Client: The target is a putative bacterial pterin-4-alpha-carbinolamine dehydratase: MTEILNDADRDALLAELGPKGWTLTDDGKGIQCQFKFGTFPEALGWMVRMGIIAEKMNHHPEWTNVYNRVDVTLTSHDAGGLTTLDAKLARKMSAD

The starting design is a 64-residue minibinder: PPSFDELLRRFRVIVRQIFDAPDGDEEAQDRHIDVLSELLDGIVEYMEANPALIARFLKVVAEQ

The two are predicted to dock like this:
């Protein structure tokens, strides 16, 4: 079930994922992280993997790829705040 | 090691398995994701060695 994170759960999420490079967006309604890879094929393969996971979850990132860098923002536009789906996808993106 | 064509064939299979799997079985999802990750690592190695293969990979991705 998709739920907006209460303050305690949001703080716990940031404590978990902050060391992995995740930060709040300026408006506090999303989280963002930059991923760097050794090569473009590596970045592309990673994006394909995450895209498949995102499609299975029906929850998709906003992201930009420049060569070996992927800048990711996770938001839940309809919810008006950071949600359990944002948290789940962020964990999957950082699991390796 | 498996050929590039064999890795692509297995990639098609694992993607279908991921989409066909019932929601809620997190252990099965994790096992499928592990297989996907291994296949993509192999595919990436081929593409790093021969960038012309990127187009073939992207065609397969688009067909999913």
């Amino acid at each position: 079930m998709t739920e907006i994170l209460n303050d305690a759960d949001r703080d716990a999420l940031l404590a978990e994922l902050g060391p992995k490079g995740w930060t709040l967006t300026d408006d506090g309604k999303g989280i963002q992280c930059q991923f760097k890879f050794g090569t473009f094929p590596e970045a592309l393969g990673w994006m394909v993997r995450m895209g498949i996971i995102a499609e299975k979850m029906n929850h998709h990132p906003e992201w930009t790829n420049v060569y070996n860098r992927v800048d990711v923002t996770l938001t839940s536009h309809d919810a008006g705040g950071l949600t359990t789906l944002d948290a789940k996808l962020a964990r999957k993106m950082s699991a390796d | 090691p498996p050929s590039f064509d064999e890795l692509l064939r297995r990639f098609r299979v694992i993607v279908r398995q991921i989409f066909d799997a019932p929601d809620g079985d997190e252990e099965a999802q994790d096992r499928h994701i592990d297989v996907l990750s291994e296949l993509l690592d192999g595919i990436v190695e081929y593409m790093e060695a021969n960038p012309a293969l990127i187009a073939r990979f992207l065609k397969v991705v688009a067909e999913q």

How does it sit?

Consultant: All structures and outcomes here are computed, not measured. The binder's three helices cover a mostly helical surface. Its nonpolar side chains meet target P41, L44, V48, I52 and I53, while its D23, E26 and D30 form salt bridges with target K56, K88 and K92, respectively.

Client: The first trial is S37W, in the binder's second helix. The serine touches target R49 and hydrogen-bonds to it. What happens?

Consultant: Computed binding goes down. Tryptophan reaches target R49, A95 and D96, and binder F19 gains a backbone hydrogen bond to target K56, but these apparently cannot replace the lost bond to R49.

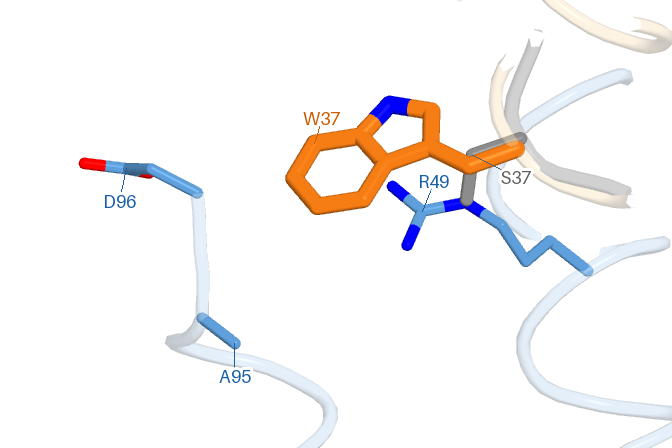
S37W beside target R49, A95 and D96, with the old side chain gray, the new one orange and target residues blue. Only one of the repeated predictions is pictured each time, with dashes for its possible hydrogen bonds; the description keeps to bonds found in a majority of the models.

Client: What about S37T/E48K? Binder E48, also in the second helix, hydrogen-bonds to target T39, touches P41 and lies near the like-charged E42.

Consultant: The pair is predicted to be helpful and gives the new working design. Threonine keeps the bond to target R49, while lysine gives up T39, stays against P41 and forms a salt bridge with E42. Turning repulsion into attraction is a likely reason, though neither swap is tested alone.

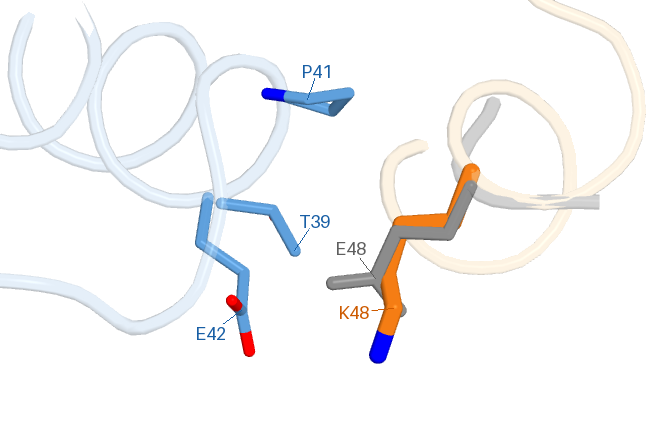
E48K with target T39, P41 and E42.

Client: Next is V15P/F57Y. V15, in the first helix, grazes target I52, and F57, in the third, rests on target V48.

Consultant: This is far inferior by the score, and no reliable binding arrangement emerges. Proline may disrupt the first helix, but the tyrosine could also contribute.

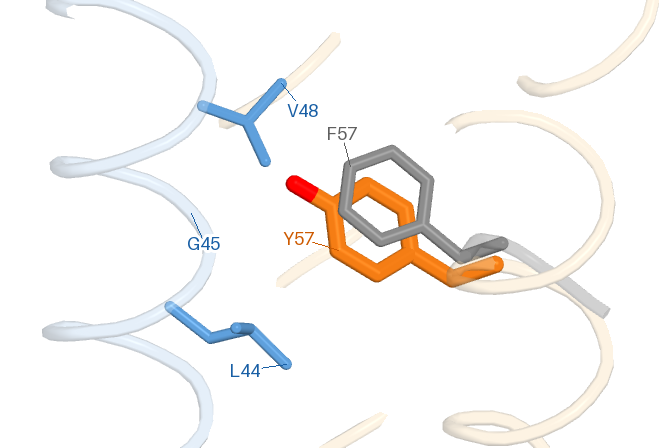
F57Y with target L44, G45 and V48.

Client: And T37W, replacing the threonine that hydrogen-bonds to target R49?

Consultant: Computed binding drops sharply. Tryptophan lies against target R49 and D96 without that bond, again suggesting that a small hydroxyl side chain suits this spot.

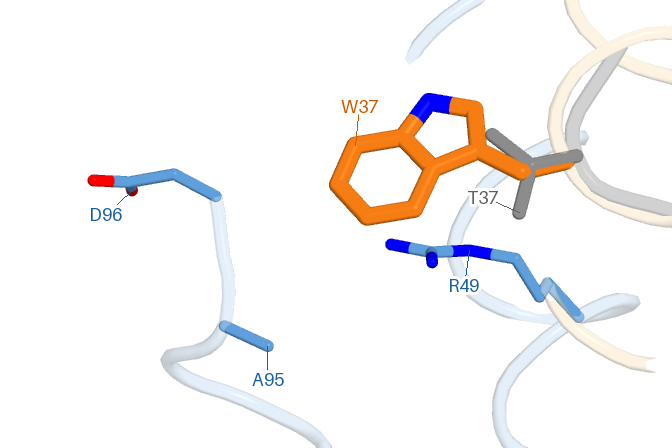
T37W with target R49, A95 and D96.

Client: How does F57Y fare alone, changing the ring that meets target V48?

Consultant: It is predicted to be very harmful. Tyrosine keeps target V48 and adds L44, so the contacts don't explain the loss. Burying a hydroxyl in nonpolar surroundings may be the cost.

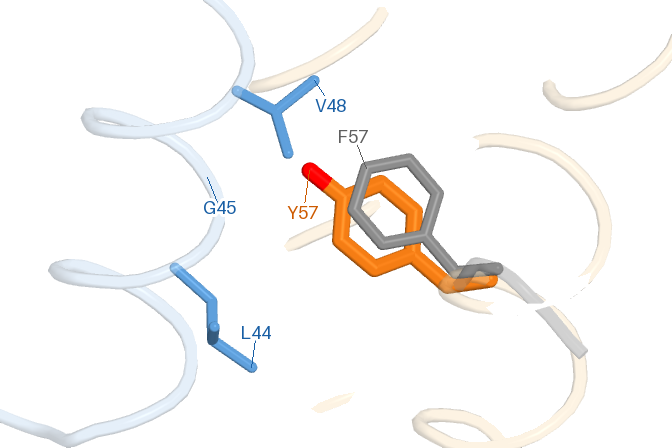
F57Y beside target L44, G45 and V48.

Client: T37H/V44N changes both the threonine bonded to target R49 and a second-helix valine lying against target P41 and E42.

Consultant: Computed binding falls a long way. Histidine touches R49 without a hydrogen bond, asparagine only skims target P41, E42 and G45, and binder F19 loses its contact with target K56. Either swap could be responsible.

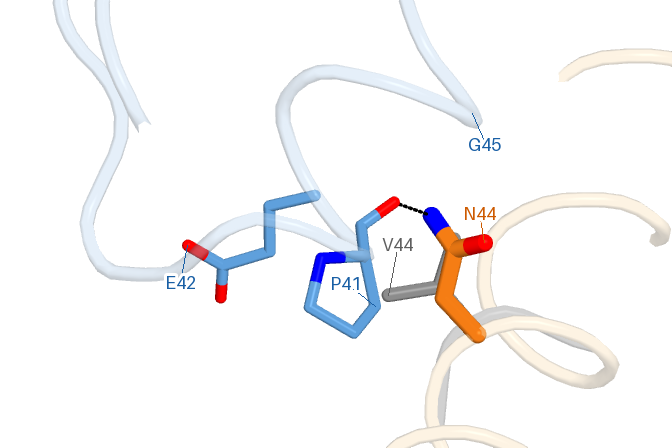
V44N with target P41, E42 and G45.

Client: What of E26T/L36I, both in the second helix? E26 pairs with target K88, and L36 sits against target R49 and I52.

Consultant: That variant is inferior by the score. Isoleucine keeps the leucine's partners, while threonine makes no lasting contact. The missing salt bridge is a plausible cause, though isoleucine's different shape may matter too.

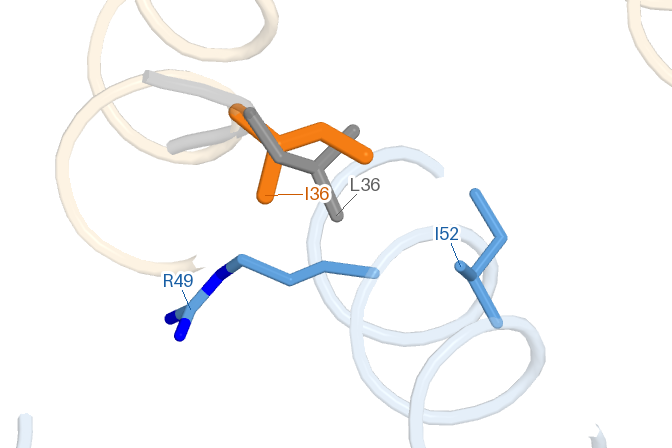
L36I with target R49 and I52.

Client: Suppose that leucine on target R49 and I52 grows instead, with L36W.

Consultant: The swap is predicted to be strongly harmful. Tryptophan touches the same residues, but binder I18 loses contact with target I52. The large ring probably crowds the neighboring packing.

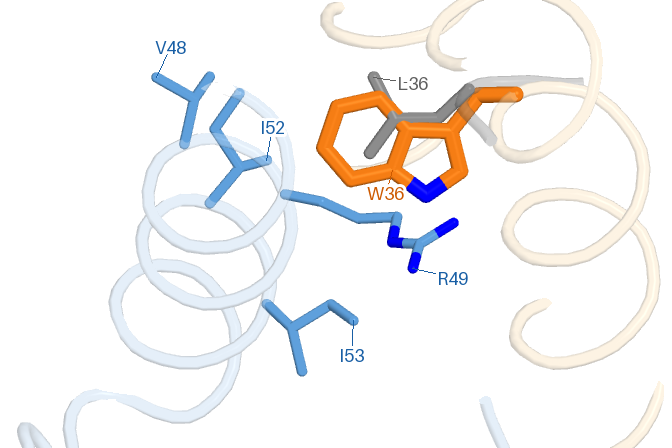
L36W with target V48, R49, I52 and I53.

Client: V61F replaces a third-helix valine that contacts target V48. What follows?

Consultant: Computed binding declines. Phenylalanine still meets only V48, so its extra bulk finds no new partner and may fit less comfortably.

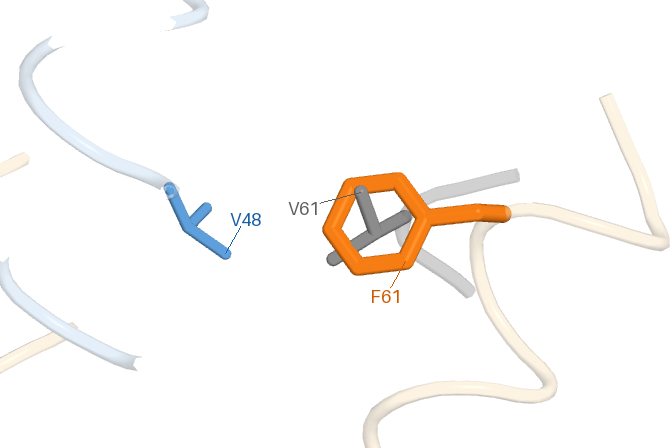
V61F with target V48.

Client: And M47L/V61K? The methionine, in the second helix, touches target P41, and the valine touches target V48.

Consultant: By the score it is far inferior, and the binder cannot be placed with confidence. A charge beside the nonpolar V48 seems unfavorable, but the leucine's share is unknown.

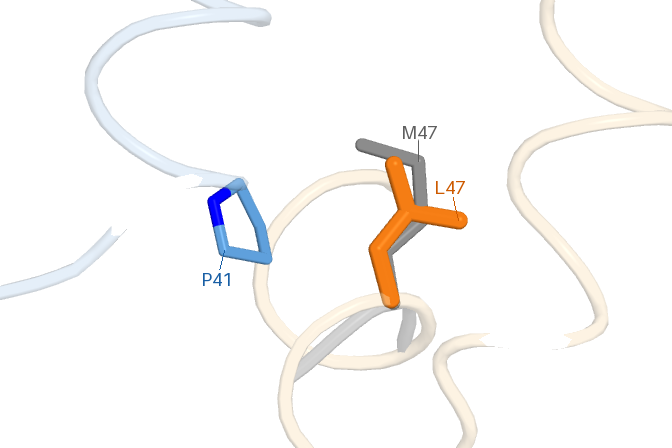
M47L with target P41.

Client: The next trial is F19N, in the first helix, where the ring spans target I52, E55 and K56.

Consultant: It is predicted to be harmful. Asparagine makes a backbone hydrogen bond to K56 but loses the ring's packing, which appears to be worth more.

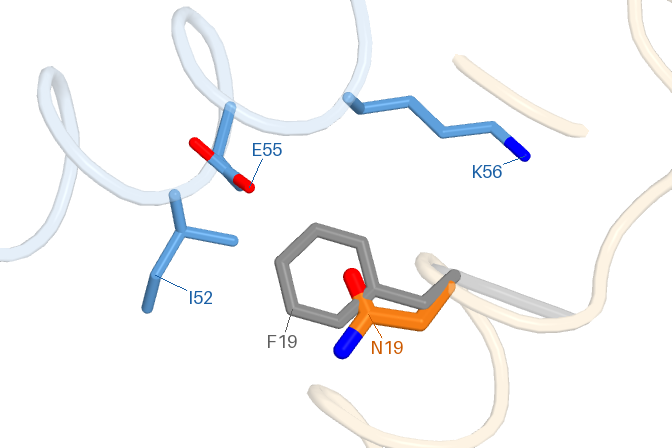
F19N with target I52, E55 and K56.

Client: How about L40M/L58V? In the working design, second-helix L40 meets target V48 and R49, and third-helix L58 meets target L44.

Consultant: The pair is predicted to be harmless, with about the same result, and is not carried forward. Methionine contacts target G45 and V48, valine just brushes L44, and binder I33 picks up target K92. Small gains and losses may cancel.

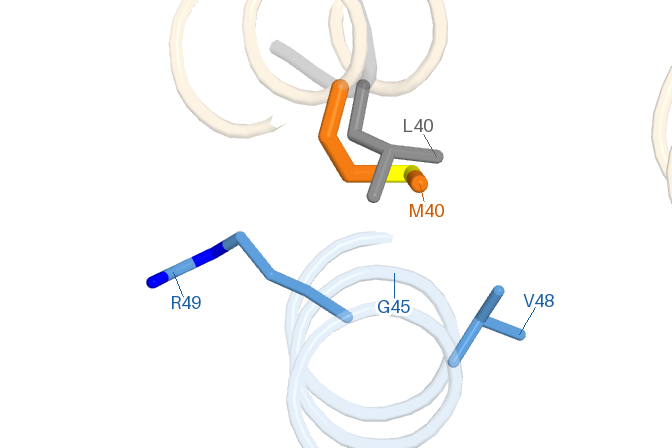
L40M with target G45, V48 and R49.

Client: Now I18E/L36D. First-helix I18 touches target I52 and K56, with a backbone hydrogen bond to the latter, and binder L36 touches target R49 and I52.

Consultant: Computed binding goes down steeply, leaving no trustworthy model of the complex. Despite the basic residues nearby, two acids are probably poor cover for the hydrophobic I52.

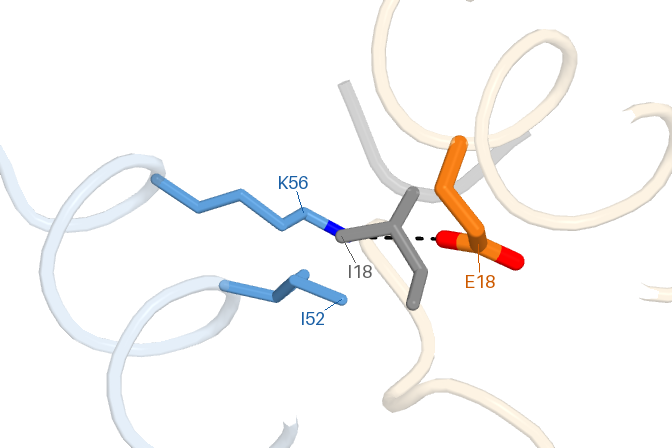
I18E with target I52 and K56.

Client: What does V44Q do, at the valine against target P41 and E42?

Consultant: It comes out far inferior by the score. Glutamine contacts target E42 and G45 but leaves P41, suggesting that the proline ring is better served by a compact nonpolar neighbor.

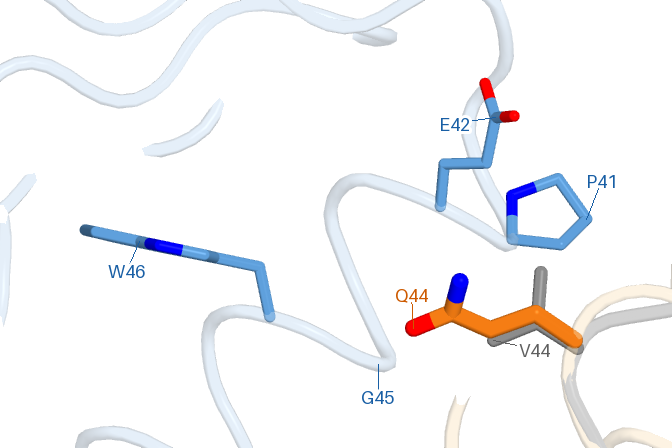
V44Q with target P41, E42, G45 and W46.

Client: M47E/V61A changes the methionine on target P41 and the valine on target V48.

Consultant: Together they are predicted to be very harmful. Glutamate still reaches P41, while alanine has no stable target contact. The cost could come from uncovering V48, from adding an acid near the target's E42, or both.

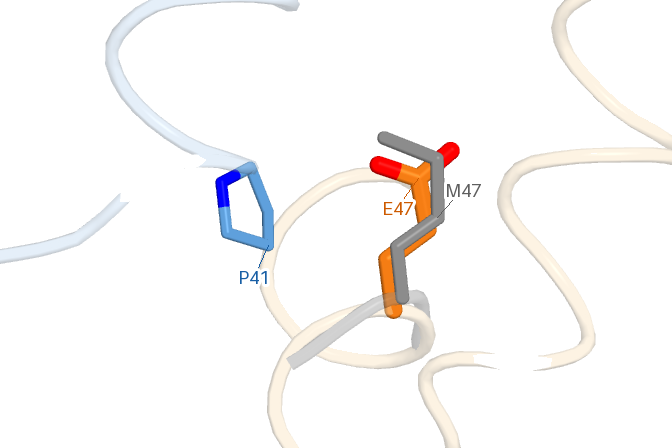
M47E with target P41.

Client: And F19D/V44R? The phenylalanine covers target I52, E55 and K56, and the valine meets target P41 and E42.

Consultant: There is a large fall in computed binding, and the binder's placement is uncertain. Charges replace nonpolar side chains in two separate patches, plausibly disturbing both.

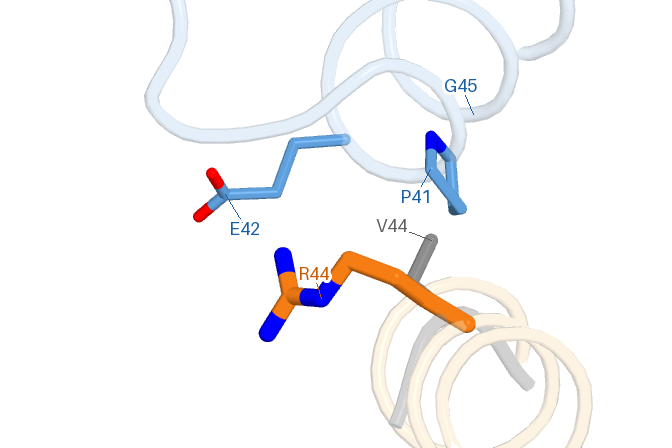
V44R with target P41, E42 and G45.

Client: Next is Q29F, in the second helix. The glutamine only grazes target K56.

Consultant: Computed binding goes up, and the swap joins the working design. Phenylalanine nestles against target I53, K56, M57 and K92, and binder I33 also gains contact with K92. The ring likely fills an underused patch formed by nonpolar residues and the hydrocarbon stems of the lysines.

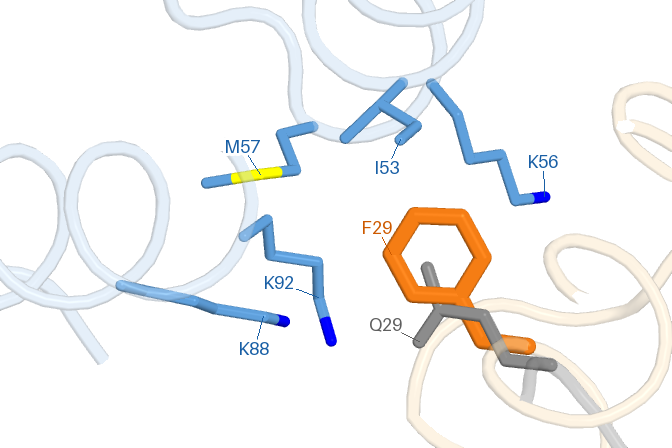
Q29F with target I53, K56, M57, K88 and K92.

Client: What about E26Q/L36W? The glutamate pairs with target K88, and the leucine lies on target R49 and I52.

Consultant: This is predicted to be severely harmful, with no dependable bound structure. Glutamine cannot keep a salt bridge, and L36W was already costly alone, so both may contribute.

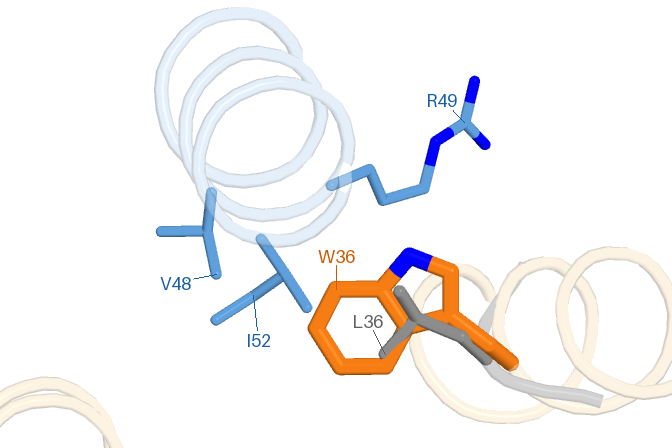
L36W with target V48, R49 and I52.

Client: And P1G/L40T? The proline, at the binder's loop-like tip, has no consistent target contact, and the leucine touches target V48 and R49.

Consultant: The pair is superior by the score and is carried forward. Glycine makes no lasting contact either, threonine hydrogen-bonds to R49, and binder F29 now reaches target K88. A second hydroxyl partner for the arginine is a reasonable explanation, although the two swaps are not separated.

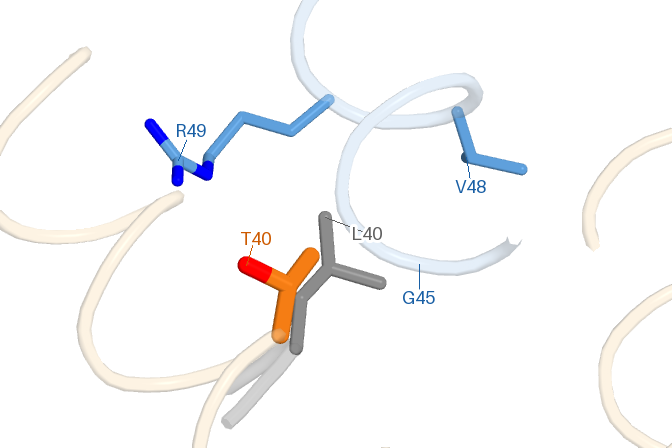
L40T with target G45, V48 and R49.

Client: Which design is best overall?

Consultant: The one carrying P1G/Q29F/S37T/L40T/E48K. It is far superior to the start by the score, and its interface is predicted with confidence: GPSFDELLRRFRVIVRQIFDAPDGDEEAFDRHIDVLTELTDGIVEYMKANPALIARFLKVVAEQ

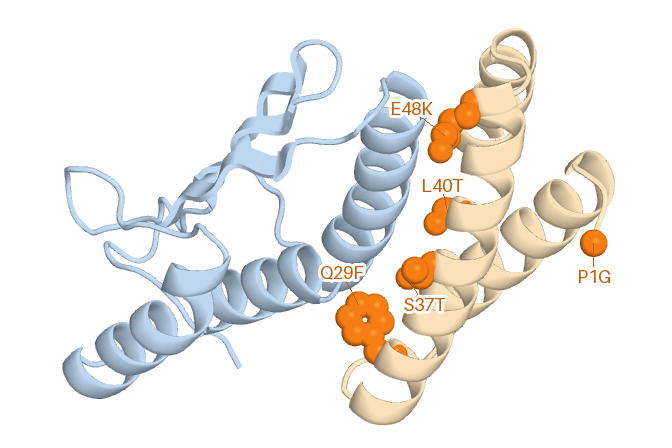
The whole final complex, with the target pale blue, the binder pale orange and side chains that differ from the start as orange spheres.

Client: So what does this target want from a binder?

Consultant: The predictions favor a closely fitted nonpolar center. Binder F11, I18, F19, L36, F57 and V61 cover target V48 and I52, binder V44 and M47 cover target P41, and binder F29 and I33 meet target I53. Phenylalanine at 29 is the one gain shown by a single swap.

Around that center they favor matched polar partners: threonines at binder 37 and 40 for target R49, lysine at 48 for target E42, and acids at 23, 26 and 30 for target K56, K88 and K92. Much of this support is indirect, coming from paired swaps or modelled contacts alone.

They argue against tryptophan at binder 36 or 37, phenylalanine at 61 and tyrosine at 57, and against polar replacements at 19 and 44. Paired swaps also cast doubt on charges at 18, 36, 47 and 61, and on proline within the first helix. Touching more of the target is not enough: the favored side chains match their neighbors in both size and chemistry.